Q: The target is the bacterial phosphocarrier protein HPr, with this sequence: MSQKIRLNETADVKEFVQAASKCDFDVDISYNRVIIDAKSILGILSMDLTKVLTVTCHGEDHEFNRFLQKFAVA

The starting binder is a nanobody, numbered sequentially along its chain: QVQLVESGGGLVQAGGSLRLSCAASGYTFGILAMGWYRQAPGKERELVAGINIRIGSTYYADSVKGRFTISRDNAKNTVYLQMNSLKPEDTAVYYCAALYRDYYFTEYWGQGTQVTVSS

Predicted complex (target, then binder):
Amino acid sequence: MSQKIRLNETADVKEFVQAASKCDFDVDISYNRVIIDAKSILGILSMDLTKVLTVTCHGEDHEFNRFLQKFAVA
Amino acid sequence: QVQLVESGGGLVQAGGSLRLSCAASGYTFGILAMGWYRQAPGKERELVAGINIRIGSTYYADSVKGRFTISRDNAKNTVYLQMNSLKPEDTAVYYCAALYRDYYFTEYWGQGTQVTVSS
């Protein structure tokens, strides 16, 4: 599963990482060629949050998919 | 390939201040972000403050916002945590961490420095 998002505030980062960490599969977040573990808050902070980011789930969790819609961009 | 060395911890009375330093050495070019975690006895490790090395954007946990300031020197190999208005709840081992751009996006960790805030 793949979803484009934007994290508008640093508070969004904490909420996102908490939700991703509940998944029992790998969750990646990426921009261009940079792919980082979405469960790592320091990793997310290493990215440019002004950009549209891509979340890639290596499994399925309907609750997390619904949560991602809060930040969804097309 | 990266070593992190913390300093500046110690014993301080509530309301006091401390400044922690974290010096990075080795192949530091690939460091993307640095931050300070803390772990109190019986609690999980939490990120207290972080900084993006390229952009300079910062993050603070709600519990320290307004009291702690993360910064780095112009050489970008050392980060600091200025801790003001310290509370007994801030007592913990503070760890410097760095996220490195390699195949695995390795997180490097310092040995930790103890901060004890007495009432």

A: All structures and binding effects described here come from computation, not from measurement.

Q: The first variant carries I55L in the binder's CDR2, where the isoleucine rests against D48 in a target loop. What happens?

A: The modelled interface improves, and this variant becomes the incumbent, the design to beat. L55 touches the same D48, so no new partner explains the gain. Leucine branches farther from the backbone than isoleucine, which may give a more comfortable fit.

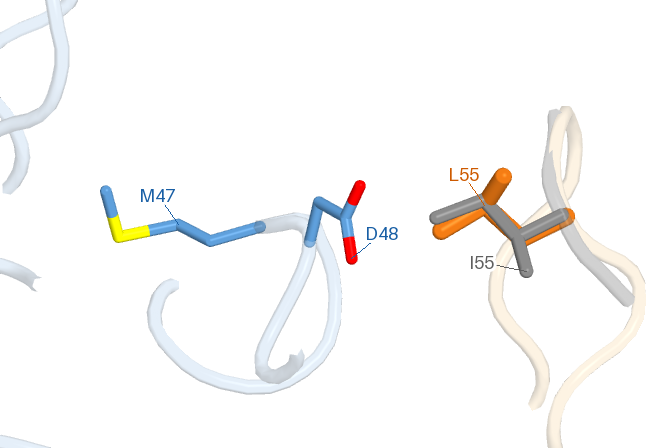
I55L beside target M47 and D48, with the old side chain in gray, the new one in orange and target residues in blue. In every panel, a dashed line is a polar contact in that particular model; the discussion ignores those that don't recur across predictions.

Q: Next is A97Y, at the base of CDR3. The alanine only grazes target L42. How does tyrosine fare?

A: The modelled interface deteriorates sharply, and the substitution is dropped. No reliable binding pose emerges. A large ring probably cannot fit where a methyl group sat, whether it crowds the target or the nanobody itself.

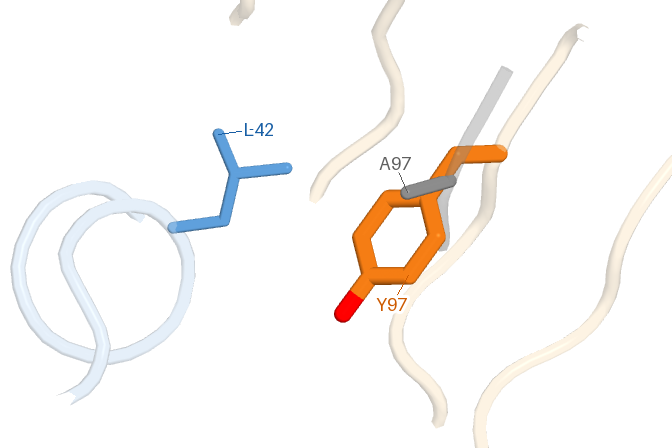
A97Y with target L42.

Q: In the incumbent, Y59 of CDR2 lies against the target's helical residues T10, I41 and L45. What does Y59R do?

A: It makes the modelled interface deteriorate, so tyrosine stays. The binder has no dependable pose to inspect, but a flexible, charged side chain is plausibly a poor replacement for a ring covering a largely nonpolar patch.

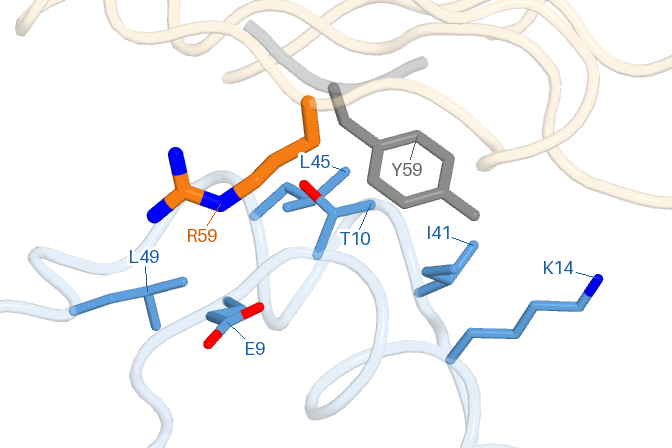
Y59R among target E9, T10, K14, I41, L45 and L49.

Q: F105 in CDR3 sits on the target's strand residues V34 and I36. What about adding a hydroxyl with F105Y?

A: The modelled interface is essentially unchanged, and the incumbent keeps phenylalanine. Tyrosine covers the same two residues, suggesting that the ring does the work and the hydroxyl is simply accommodated.

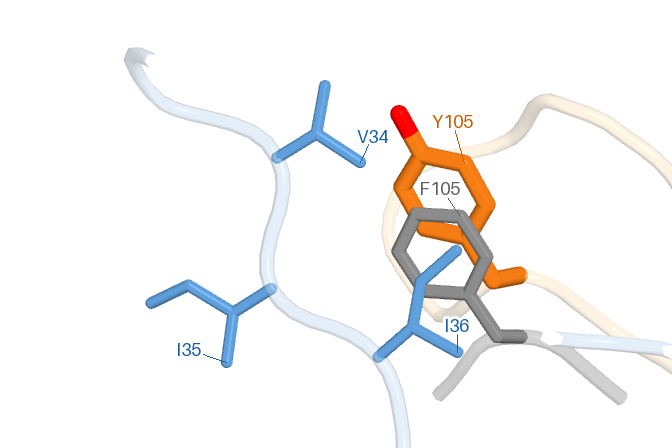
F105Y next to target V34, I35 and I36.

Q: F29 in CDR1 has no consistent contact with the target. What comes of F29S?

A: The modelled interface holds level, and the substitution is not kept. Serine makes no lasting contact either, so this side chain appears to contribute little to recognition.

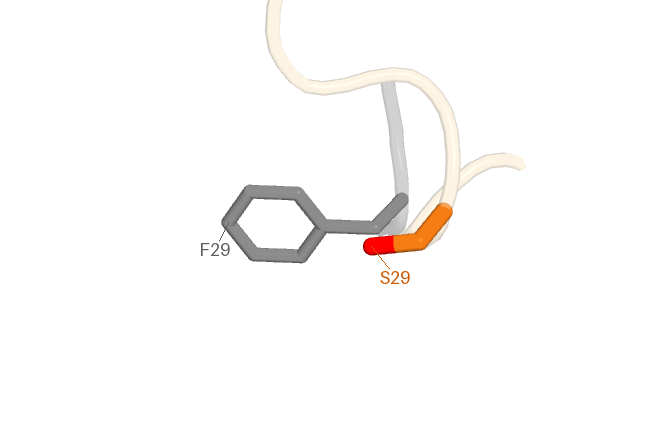
F29S, with no target residue near enough to be drawn.

Q: Y59V puts a small, branched side chain in place of the binder's ring on target T10, I41 and L45. What is the result?

A: There is little change in the modelled interface, and the incumbent stands. V59 touches target K14 instead of those three. Elsewhere, the binder's Y37 meets target L42, and its T58 makes a backbone hydrogen bond with target T10. These additions may offset the lost ring contacts.

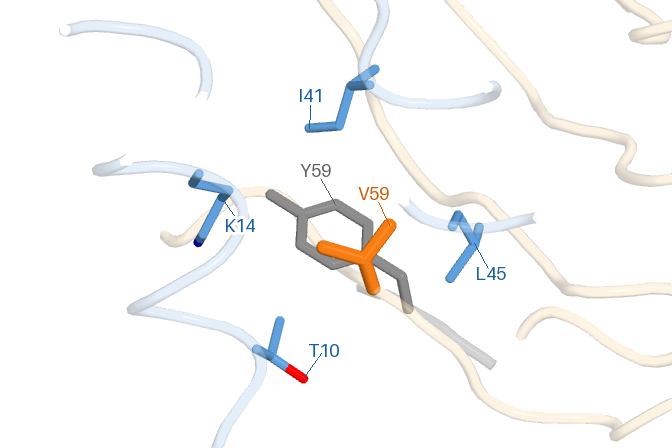
Y59V with target T10, K14, I41 and L45.

Q: And F105L, which swaps the binder's ring on target V34 and I36 for an aliphatic side chain?

A: Here the modelled interface deteriorates, so F105 remains. Leucine reaches only I36. The binder also loses the contact between its L99 and target G43, and the hydrogen bond from its E107 to target S40. Since tyrosine is tolerated, a broad aromatic face may help seat CDR3 in a way that hydrophobicity alone does not.

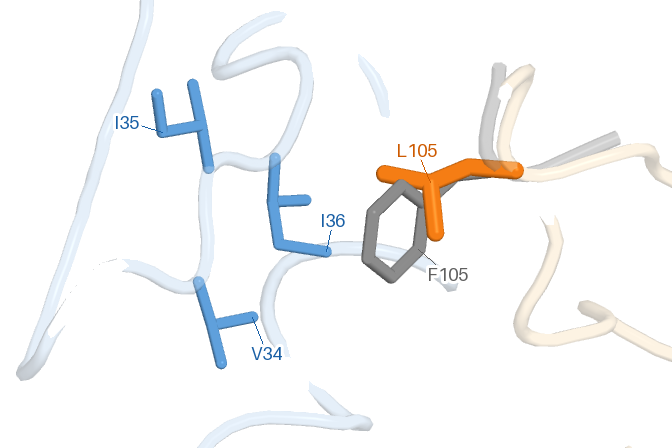
F105L beside target V34, I35 and I36.

Q: A98 in CDR3 makes only glancing contact with target L42. Does A98L alter anything?

A: The modelled interface stays much the same, and alanine is retained. Leucine also just brushes L42, so its extra bulk is probably directed away from the target.

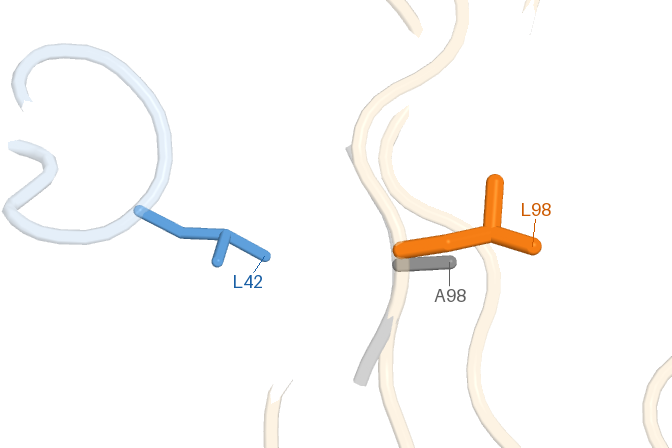
A98L with target L42.

Q: N52 in CDR2 hydrogen-bonds to the backbone of target L45 and S46, and also rests against S46. How does N52T turn out?

A: A large deterioration of the modelled interface rules it out, and no pose can be assigned with confidence. Those target residues close a helix, where backbone carbonyls are often free to accept hydrogen bonds. Asparagine's amide suits that role, while threonine's shorter hydroxyl-bearing side chain probably cannot reproduce the geometry.

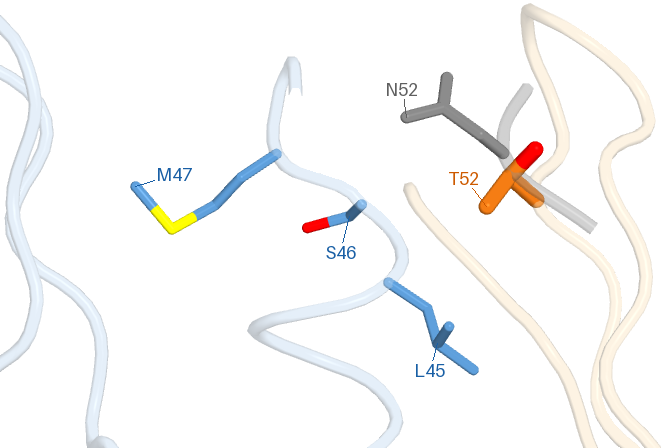
N52T near target L45, S46 and M47.

Q: What if Y59Q places a neutral amide where the binder's tyrosine meets target T10, I41 and L45?

A: The modelled interface deteriorates, and the incumbent is kept. Glutamine hydrogen-bonds to the backbone of target T10 and touches T10, V13 and L45, but no longer I41. The new bond apparently does not pay for putting a polar group in these mostly nonpolar surroundings.

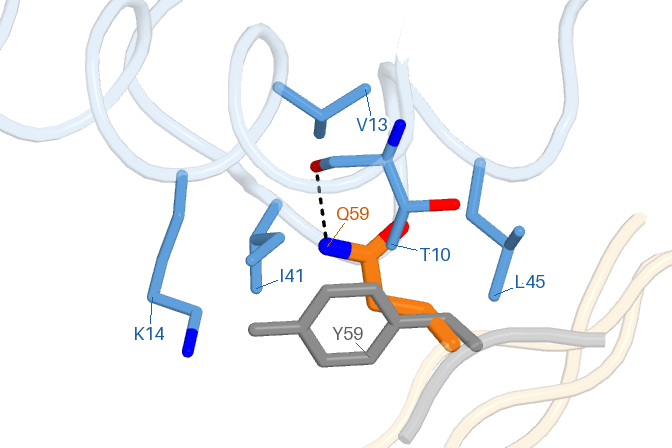
Y59Q among target T10, V13, K14, I41 and L45.

Q: L32 in CDR1 leans on target S46. What follows from L32N?

A: The modelled interface deteriorates, leaving leucine in place. Asparagine still touches S46 and adds a hydrogen bond to its backbone, while the binder's Y37 picks up target L42. The contacts therefore do not explain the decline, although stripping water from an amide may cost more than the bond returns.

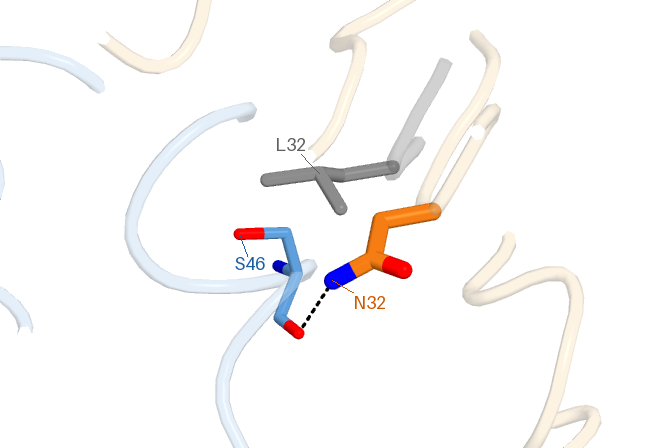
L32N with target S46.

Q: Then L32T, again replacing the binder's leucine on target S46?

A: This leaves the modelled interface about where it was, and the incumbent carries on. Threonine hardly reaches S46, so close packing from this position seems dispensable.

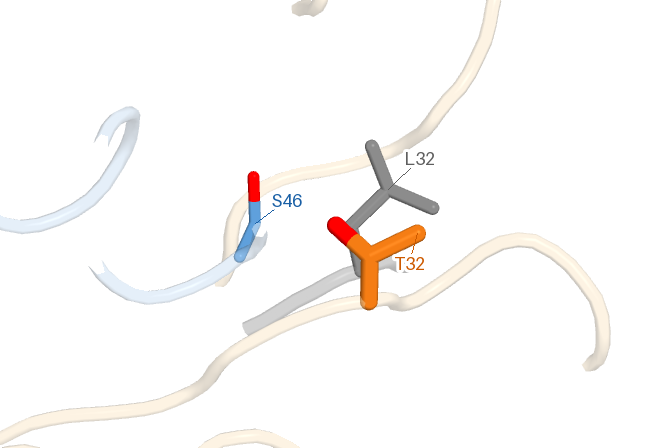
L32T beside target S46.

Q: L32H offers a polar ring in place of that same leucine against target S46. How does it compare?

A: With histidine the modelled interface deteriorates, and the variant is set aside. It only skims S46, as threonine does, so reduced contact cannot be the whole story. Perhaps polar groups that extend farther out, as in histidine and asparagine, are harder to accommodate than threonine's compact hydroxyl.

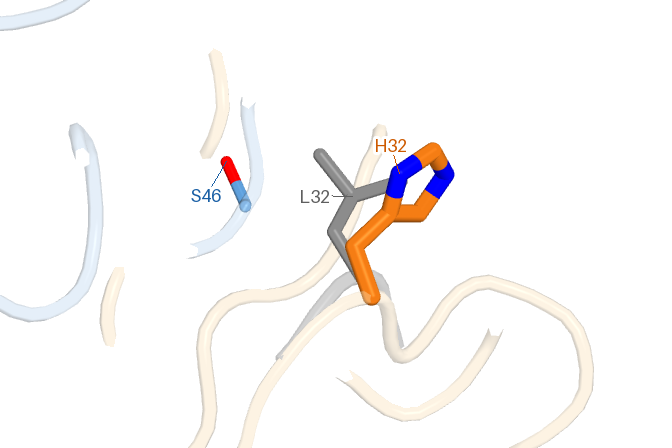
L32H next to target S46.

Q: Y59E brings a negative charge to the binder position that covers target T10, I41 and L45. What is predicted?

A: The modelled interface deteriorates, so Y59 stays, and the variant lacks a trustworthy pose. Arginine, glutamine and glutamate all lose ground here while valine holds level. That points to a preference for nonpolar surface over a long polar side chain of any charge.

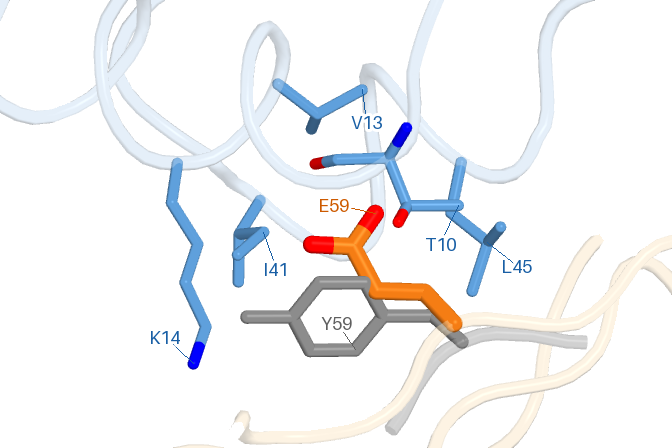
Y59E among target T10, V13, K14, I41 and L45.

Q: The incumbent's L55 touches target D48. What does L55V bring?

A: It brings a deterioration in the modelled interface, and leucine is retained. Valine has no persistent target contact and is probably too short to reach D48. It also shares isoleucine's branching near the backbone, which may suit this spot less well.

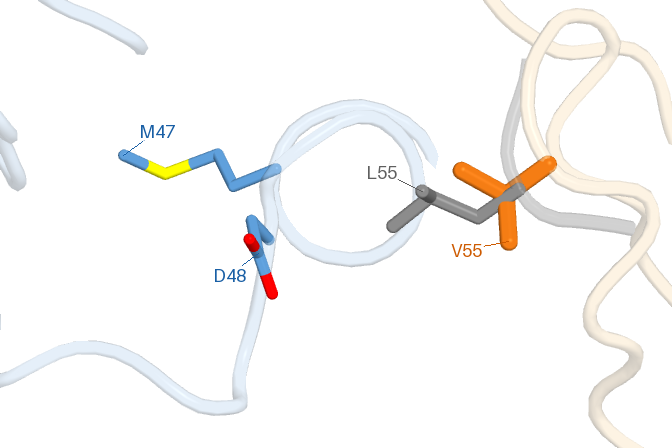
L55V near target M47 and D48.

Q: A33 in CDR1 is tucked against the target's helical L42 and S46. What is the effect of A33N?

A: The modelled interface deteriorates severely, and the substitution is discarded. No convincing pose is found. A likely reason is that the amide would be enclosed against the helix without suitable hydrogen-bond partners.

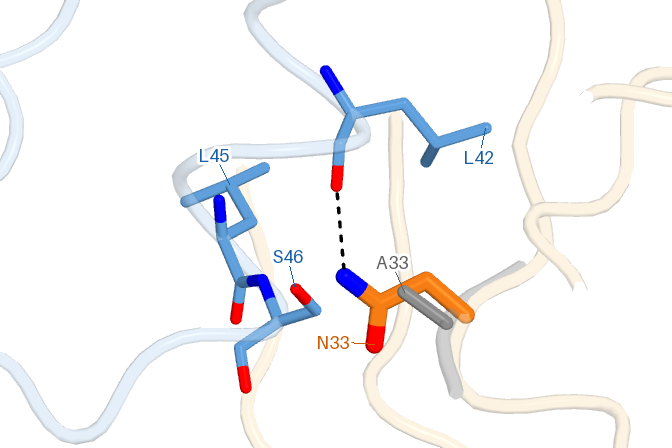
A33N with target L42, L45 and S46.

Q: And A33V, giving two more methyl groups to the binder's alanine on target L42 and S46?

A: The modelled interface improves greatly, and this variant takes over as the incumbent. V33 lies against target L45 and S46, while the binder's Y37, L47 and E107 all gain contact with target L42. The binder's L99 loses target G43, and its F105 loses target V34. Valine probably fills a nonpolar gap and lets the nanobody settle differently around L42. Asparagine is similar in size, so shape and nonpolar character seem to matter more than added volume.

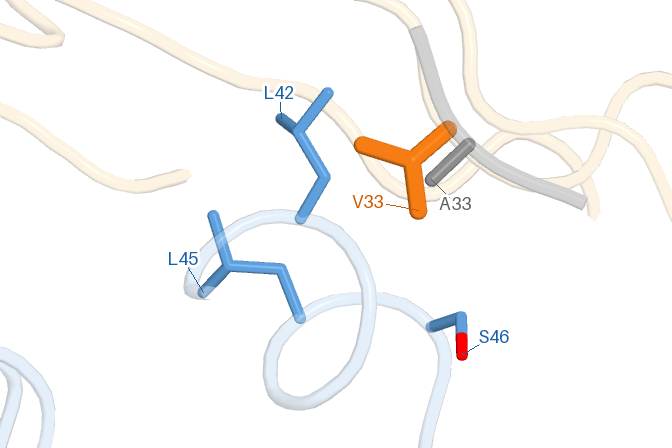
A33V against target L42, L45 and S46.

Q: Which design is best overall?

A: The one combining I55L and A33V. Its modelled interface is confidently placed and much improved over the start. Its sequence is: QVQLVESGGGLVQAGGSLRLSCAASGYTFGILVMGWYRQAPGKERELVAGINIRLGSTYYADSVKGRFTISRDNAKNTVYLQMNSLKPEDTAVYYCAALYRDYYFTEYWGQGTQVTVSS

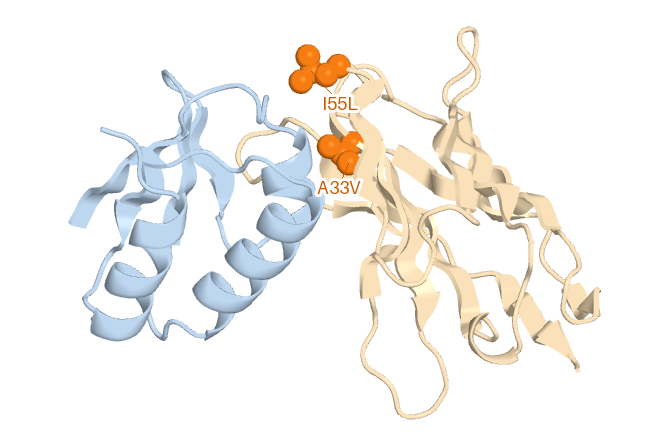
The whole final complex, with the target in pale blue, the binder in pale orange and the side chains that differ from the start as orange spheres.

Q: What does this target want from a binder?

A: The predictions favor nonpolar cover for the target helix bearing I41, L42, L45 and S46. On the binder, that means valine at 33 against L45 and S46, with L99 and the framework residues Y37 and L47 gathered around L42. Position 59 suits tyrosine over target T10, I41 and L45, though valine is tolerated.

Around that center, they favor an aromatic ring at binder position 105 by target I36, leucine at 55 to reach target D48, and leucine or threonine at 32 near target S46. Asparagine at 52 supplies hydrogen bonds to the target backbone at L45 and S46. The binder's E107 bonds to target S40, although it, like Y37, L47 and L99, is never substituted, so its importance is untested.

The changes to avoid, by these predictions, are a bulky ring at binder position 97, asparagine at 33, threonine at 52, long polar or charged side chains at 59, asparagine or histidine at 32, valine at 55 and leucine at 105. An extra hydrogen bond is no guarantee of better predicted binding: the gains here come from small adjustments to nonpolar shape.